The starting design is a 70-residue helical minibinder that has no reliably predicted way of sitting on its target, the copper chaperone CopZ from Bacteroidota. Every structure here is computed, and every binding outcome is inferred from those structures, with nothing measured.

Target sequence: MKRTIYFLVVFILGSSLCLRAQQPKPEWVTIKSANLRCWECKERLDRYLLLEKDNTDNGILQWKINLLQGEIRVQFLPDRTTTGAIKAALNNAGFDADAEKAEPEAYKKLPPVCKRAEDGGGPQKGKPCHIPPVN

Starting binder sequence: QGLTMVEIMKLIEEMGLSIAEMRELVKIKSPDDPKMKAFMEKYGVDFSPKEFRNFPMLLRRELRKAEAAA

Here is the predicted structure of the unmutated complex.
Amino acid sequence: MKRTIYFLVVFILGSSLCLRAQQPKPEWVTIKSANLRCWECKERLDRYLLLEKDNTDNGILQWKINLLQGEIRVQFLPDRTTTGAIKAALNNAGFDADAEKAEPEAYKKLPPVCKRAEDGGGPQKGKPCHIPPVN
Amino acid sequence: QGLTMVEIMKLIEEMGLSIAEMRELVKIKSPDDPKMKAFMEKYGVDFSPKEFRNFPMLLRRELRKAEAAA
């Protein structure tokens, strides 16, 4: 009887230790954004995301914007946020996120260069916009 | 600490808000608004300033999805 109880206690403790070994790992998501093409738009989105990260603890760790491809790679904590919430943040900043369109009121406030191509935004023929302006 | 984005999204699903309710809630601009305080009391939540910034953002997305489905 005592040996049986001993075996059950050891088994329970061993199971608990296995559960404690799991830790959340940062993940990356790549999101296409049709209107994230110009340097001014990167500055705006960087400022928005930095403010949200600092003020809301939203589980975003860092991001990398590729203006030539209209992409953002976002590193996040999957126990604190989701890819859906990250897309919501982009939409709320005025940017499309894959198939999900920006919030209309935020989109209206964007500089003209940060509108979609059909609305006259993005790089123009012979006039690249992915480079910081010269001082 | 406060609610994570995952927990806020789950809370929105569990509330089962109507389109009309979501439209009213996304208009609230201050955590001190009596409508927001009444909402938090009704659902037993206490949004910190950080959560107050996150909740309307996620709710706007859910509202757009609901309006597109209608």

Each variant is compared with the reference, the best design so far, which at first is the starting design.

## Arginine 64 to lysine

Swapping binder arginine 64 to lysine, in helix 4, tentatively reduces predicted binding. Both side chains are positive, but neither design settles convincingly on the target, so no contacts can explain the difference. Arg64 stays.

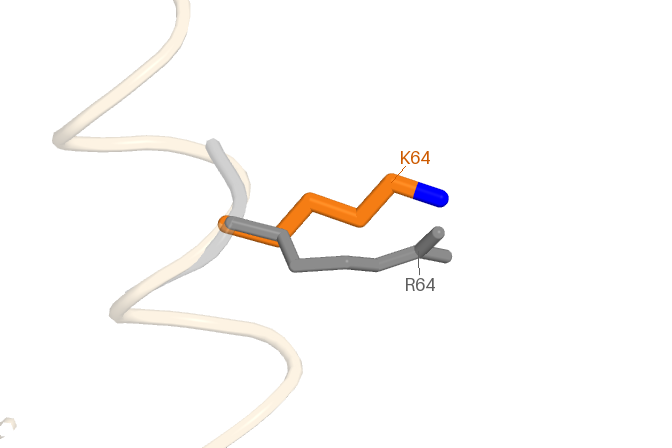
Arginine 64 to lysine, with the old binder laid onto the new pose, the old side chain gray and the new orange; target residues, blue where shown, are too distant to appear. Dashes in these pictures mark polar contacts in a single prediction; the text follows the consensus of the predictions, so the two can differ.

## Methionine 9 to glutamate, aspartate 46 to threonine

Changing methionine 9 to glutamate and aspartate 46 to threonine is predicted to help binding. The binder now has a defined placement. Its Glu9, in helix 1, rests against target Thr82 and hydrogen-bonds to that residue and to the backbone of target Ala85. Binder Thr46, in a loop, makes no lasting contact.

A carboxylate accepts hydrogen bonds far better than methionine does, which may suit this polar spot, but the swaps arrive together and neither can take sole credit. Both enter the reference.

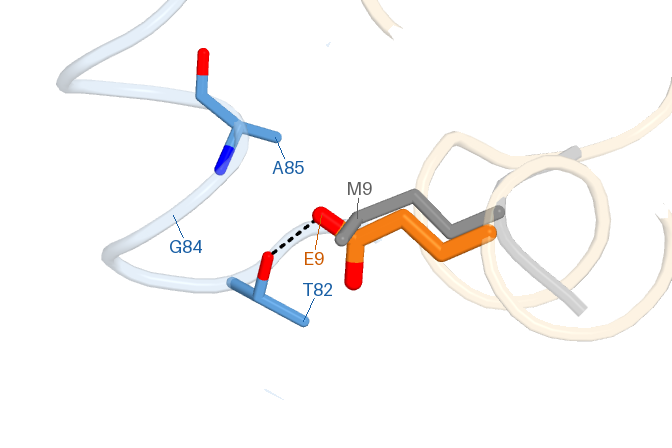
Methionine 9 to glutamate, with target Thr82, Gly84 and Ala85.

## Proline 49 to lysine

The proline 49 to lysine variant has predicted binding on par with the reference. Neither the rigid ring nor the flexible, charged chain engages the target from this position in helix 4. Pro49 stays.

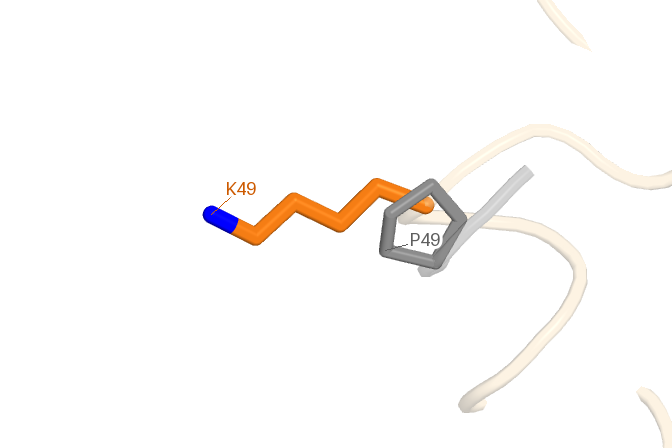
Proline 49 to lysine, with no target residue near enough to draw.

## Arginine 61 to tyrosine

With arginine 61 swapped to tyrosine, predicted binding is essentially unaffected. Binder Arg61, in helix 4, lies against target Gly84 and Ala88, hydrogen-bonds to the Gly84 backbone and forms a salt bridge with Glu100. Tyrosine gives up those polar bonds and packs against target Gly84, Lys87, Ala88, Asn91 and Glu100.

Nearby, binder Arg60 gains a salt bridge to target Glu103, binder Arg64 a hydrogen bond to the target's Lys101 backbone, and binder Lys65 a contact with target Glu100. The gains plausibly offset the losses. Arg61 stays.

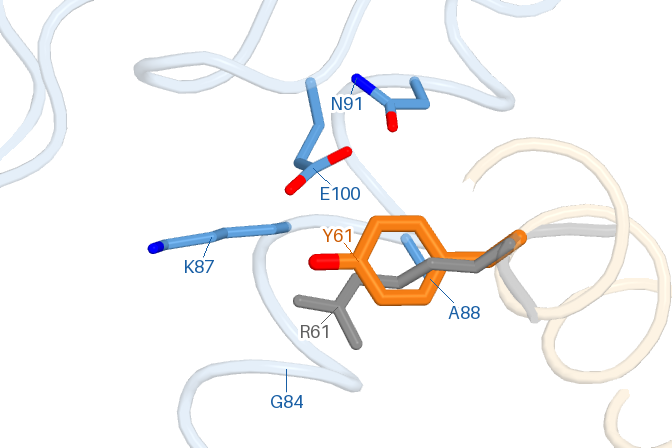
Arginine 61 to tyrosine, with the old binder laid onto the new pose, beside target Gly84, Lys87, Ala88, Asn91 and Glu100.

## Glutamate 14 to lysine

After the swap of glutamate 14 to lysine, modelled binding is greatly improved. The contacts do not explain this, since neither residue holds on to the target from this site in helix 1. Reversing the charge might alter longer-range electrostatics or steady the binder's own fold, but that is conjecture. Lys14 joins the reference.

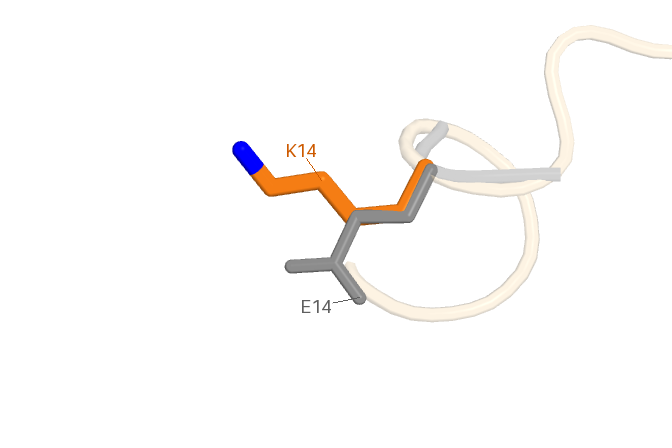
Glutamate 14 to lysine, with no target residue within drawing range.

## Proline 49 to lysine, with Lys14 present

The proline 49 to lysine swap is neutral for predicted binding on this updated reference. The position still has no consistent contact with the target, whichever residue fills it, and proline is retained.

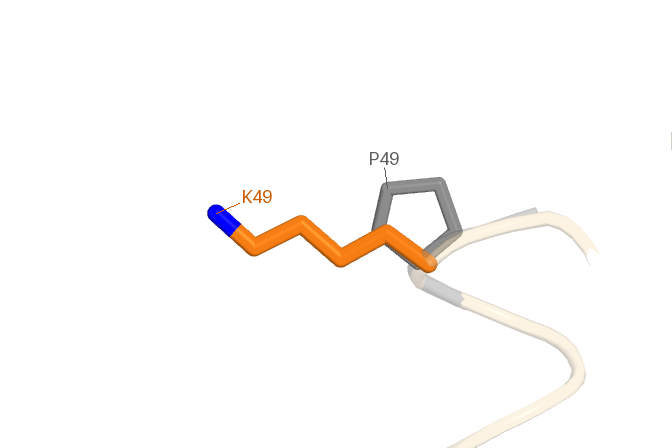
Proline 49 to lysine, with the target too distant to show.

## Valine 6 to alanine, isoleucine 8 to methionine

The variant combining valine 6 to alanine with isoleucine 8 to methionine is predicted to bind far more weakly than the reference. Both sites are in helix 1. Binder Val6 nestles against target Arg80 and Thr81 and shares a backbone-to-backbone hydrogen bond with Arg80. Alanine keeps that bond and the Thr81 contact but loses the packing against Arg80. Position 8 has no stable target contact in either design, while binder Arg64 gains packing against target Glu103.

Removing valine's branched bulk may loosen the fit against this target loop, though Met8 could also disturb the binder itself. Neither swap is kept.

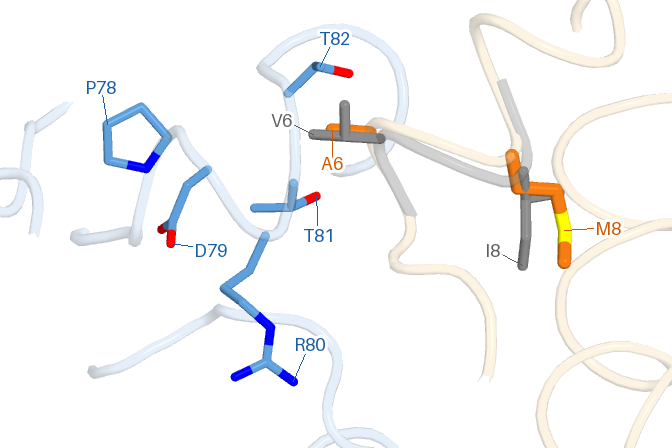
Valine 6 to alanine and isoleucine 8 to methionine, with target Pro78, Asp79, Arg80, Thr81 and Thr82.

## Arginine 53 to histidine

For arginine 53 to histidine, the prediction is improved binding. Binder Arg53, in helix 4, forms a salt bridge with target Glu52. Histidine replaces it with a hydrogen bond and also packs against target Glu52 and Thr56. The compact ring seems to fit this target helix more closely while still offering a polar partner, so a salt bridge can be worth trading. His53 is carried forward.

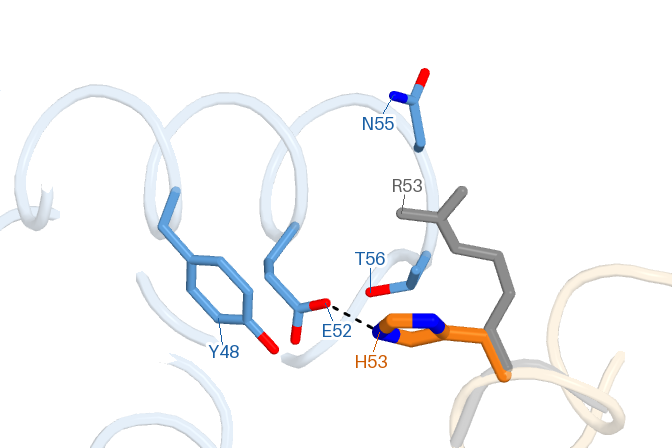
Arginine 53 to histidine, with target Tyr48, Glu52, Asn55 and Thr56.

## Arginine 61 to histidine

Computed binding after swapping arginine 61 to histidine is tentatively reduced. Histidine touches target Ala88 and Glu100 and hydrogen-bonds to the latter, but arginine's salt bridge and its hold on target Gly84 are gone. Binder Glu9 picks up a hydrogen bond to the target's Ala85 backbone, and binder Arg64 packs against target Glu103, apparently without making up the loss.

Histidine may be too short to supply either arginine's polar reach or tyrosine's broad packing. The reference keeps Arg61.

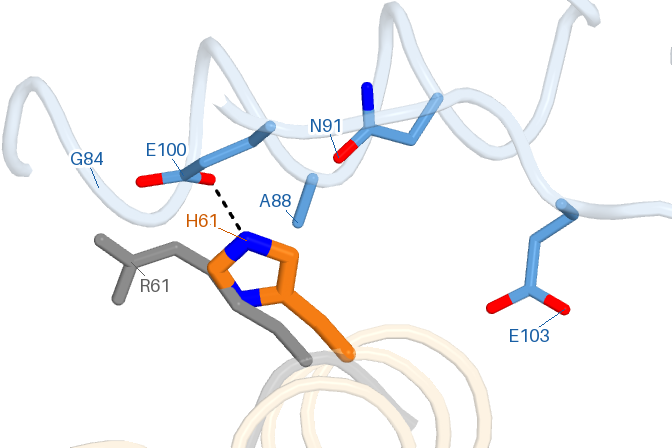
Arginine 61 to histidine, with target Gly84, Ala88, Asn91, Glu100 and Glu103.

## Arginine 64 to glutamate

Changing arginine 64 to glutamate severely hurts predicted binding. In the reference, binder Arg64 leans on target Asn91, hydrogen-bonds to it and forms a salt bridge with target Glu103. Glutamate maintains none of these, and its negative charge is probably unwelcome near the target's Glu100 and Glu103.

Lysine also falls short here, albeit in a design without a settled placement, so arginine's reach and hydrogen bonding may matter along with its charge. Arg64 stays.

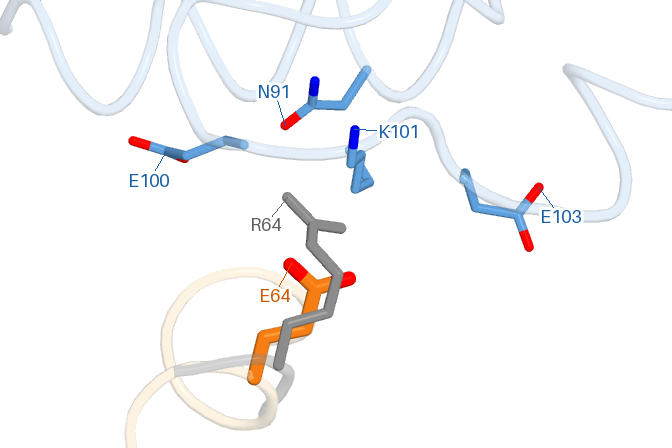
Arginine 64 to glutamate, with target Asn91, Glu100, Lys101 and Glu103.

## Lysine 10 to arginine

The lysine 10 to arginine variant is expected to bind about as well as the reference. The swap preserves the charge, and although the site adjoins Glu9 in binder helix 1, neither side chain steadily reaches the target. Lys10 remains.

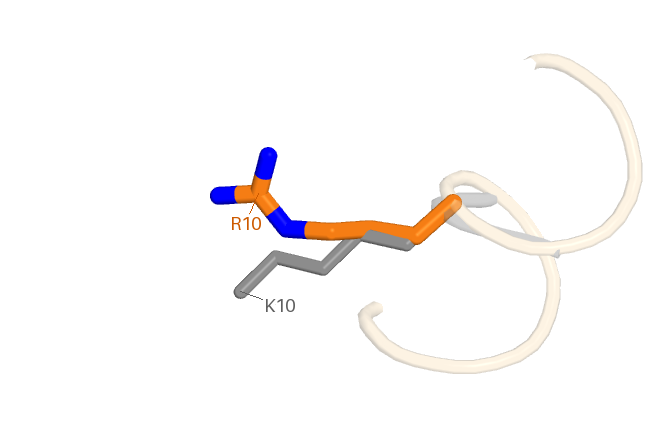
Lysine 10 to arginine, with no target residue close enough to appear.

## Arginine 61 to tyrosine, with His53 present

The verdict on arginine 61 to tyrosine in this background is little change in predicted binding. Tyrosine again exchanges the salt bridge and backbone hydrogen bond for packing across target Gly84, Lys87, Ala88, Asn91 and Glu100. Elsewhere, binder Lys50 gains a salt bridge with target Asp57, and binder Asn54 and Arg64 hydrogen-bond to the backbones of target Thr56 and Lys101, respectively.

Added contacts need not mean a better design, and Arg61 is retained.

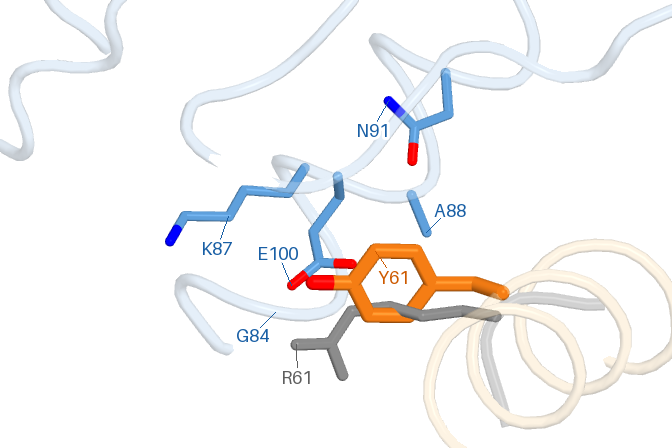
Arginine 61 to tyrosine, among target Gly84, Lys87, Ala88, Asn91 and Glu100.

## Proline 49 to lysine, with His53 present

Modelled binding after swapping proline 49 to lysine appears unchanged. Even with histidine a turn along the same binder helix, neither residue at position 49 finds a lasting partner on the target. The reference stands.

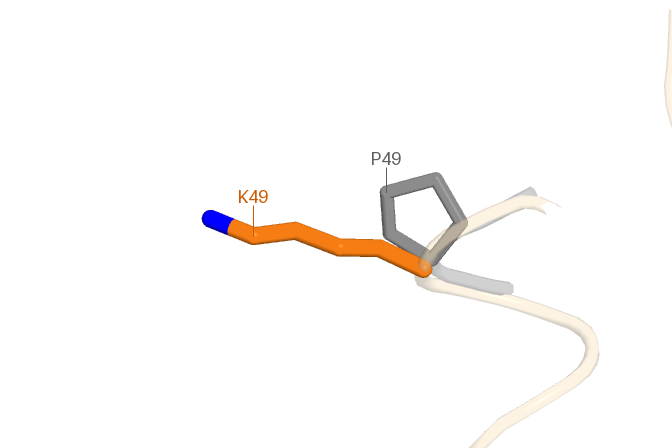
Proline 49 to lysine, with no target residue in drawing range.

## Leucine 58 to valine

The leucine 58 to valine swap is predicted to hurt binding badly. Binder Leu58, in helix 4, rests against target Ala85, whereas valine, a carbon shorter, loses steady contact. Because alanine projects so little from the target, the binder probably has to supply the reach. Valine also branches close to the backbone and is less favorable in helices, which may add to the cost. Leu58 stays.

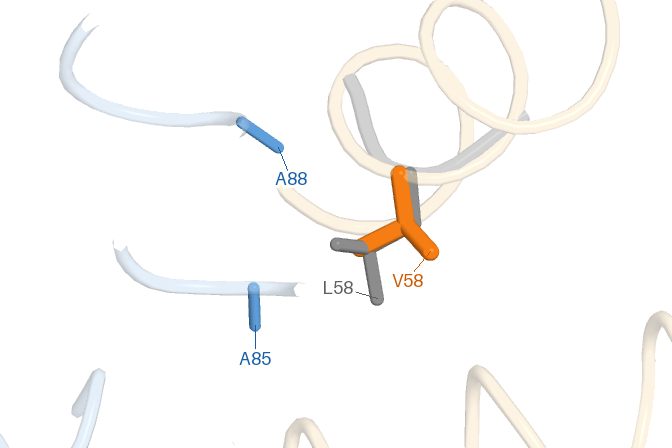
Leucine 58 to valine, with target Ala85 and Ala88.

## Glutamate 41 to lysine

The glutamate 41 to lysine variant roughly matches the reference in computed binding. This site in helix 3 has no persistent target contact before or after. The same charge reversal gives a large predicted gain at position 14, which suggests that location matters more than net charge. Glu41 is kept.

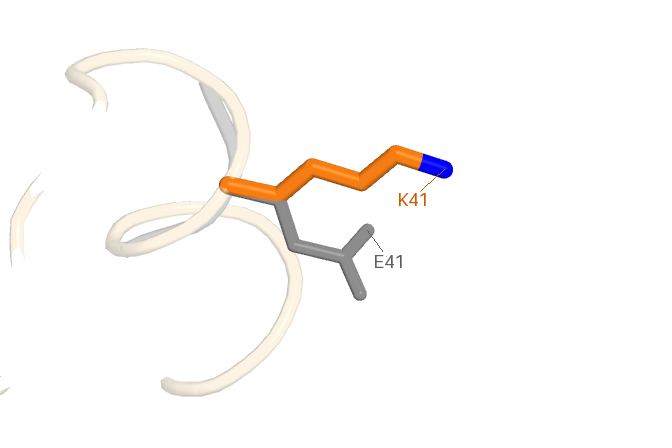
Glutamate 41 to lysine, with no target residue near enough to show.

## Proline 49 to lysine, arginine 61 to tyrosine

Pairing proline 49 to lysine with arginine 61 to tyrosine leaves predicted binding about where it is. Lys49 stays out of the interface, and Tyr61 spreads over the same target patch as before, at the expense of arginine's polar bonds. Binder Arg60 gains a salt bridge to target Glu103, while binder Arg64 gains packing against that glutamate and a hydrogen bond to the target's Lys101 backbone. The individually neutral swaps reveal no joint benefit, and neither is adopted.

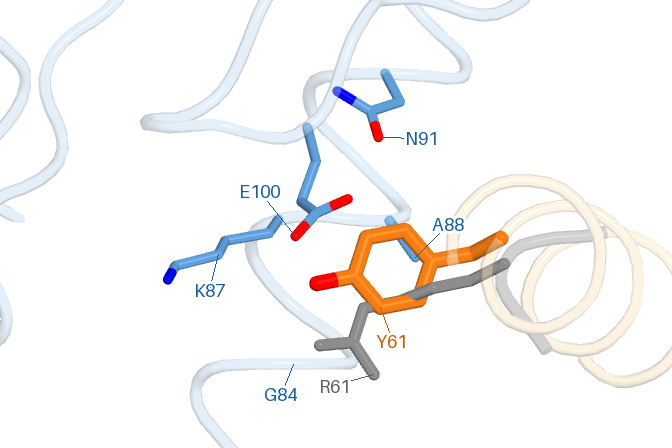
Arginine 61 to tyrosine, alongside target Gly84, Lys87, Ala88, Asn91 and Glu100.

## Glycine 16 to lysine

After swapping glycine 16 to lysine, predicted binding is tentatively unchanged. This binder loop seems to tolerate a long, charged side chain, but neither residue engages the target consistently. Gly16 stays.

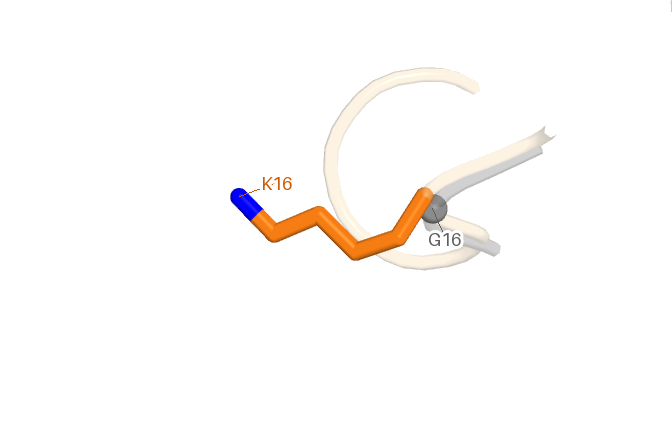
Glycine 16 to lysine, with the target too far away to draw.

## The resulting design and what the target favors

The best design carries methionine 9 to glutamate, glutamate 14 to lysine, aspartate 46 to threonine and arginine 53 to histidine. It is predicted to bind far better than the starting design, through a confidently modelled interface.

Final binder sequence: QGLTMVEIEKLIEKMGLSIAEMRELVKIKSPDDPKMKAFMEKYGVTFSPKEFHNFPMLLRRELRKAEAAA

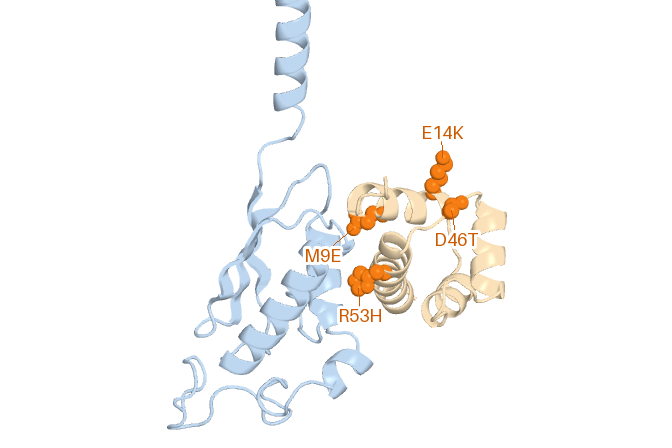
The whole final complex, with the target pale blue, the binder pale orange and the side chains that differ from the start as orange spheres.

The predictions favor an interface carried by binder helices 1 and 4. In and just before helix 1, Thr4, Met5 and Val6 lie along the target loop containing Arg80 and Thr81, with Met5 and Val6 hydrogen-bonding backbone to backbone with Arg80. Valine's bulk at position 6 and a hydrogen-bond acceptor at position 9, facing target Thr82, appear useful, although neither is tested alone.

In helix 4, the predictions favor a compact polar ring at position 53, against target Glu52 and Thr56, and leucine's nonpolar reach at position 58, against target Ala85. Position 64 does best with arginine, which meets target Asn91 and Glu103. Position 61 accepts either arginine's polar bonds or tyrosine's broad packing near target Gly84, Ala88 and Glu100. Binder Lys50, Met57 and Arg60 also touch the target, but their preferences are untested. Outside the contact surface, Lys14 is strongly favored for reasons that remain unclear, whereas lysine at 16, 41 or 49 adds no evident benefit.

The predictions argue against an acidic residue at binder position 64, histidine at 61, valine at 58, and alanine at 6 combined with methionine at 8. Overall, they favor nonpolar side chains long enough to reach the target's alanine-rich helix, bordered by polar groups that suit its threonines, asparagines and glutamates.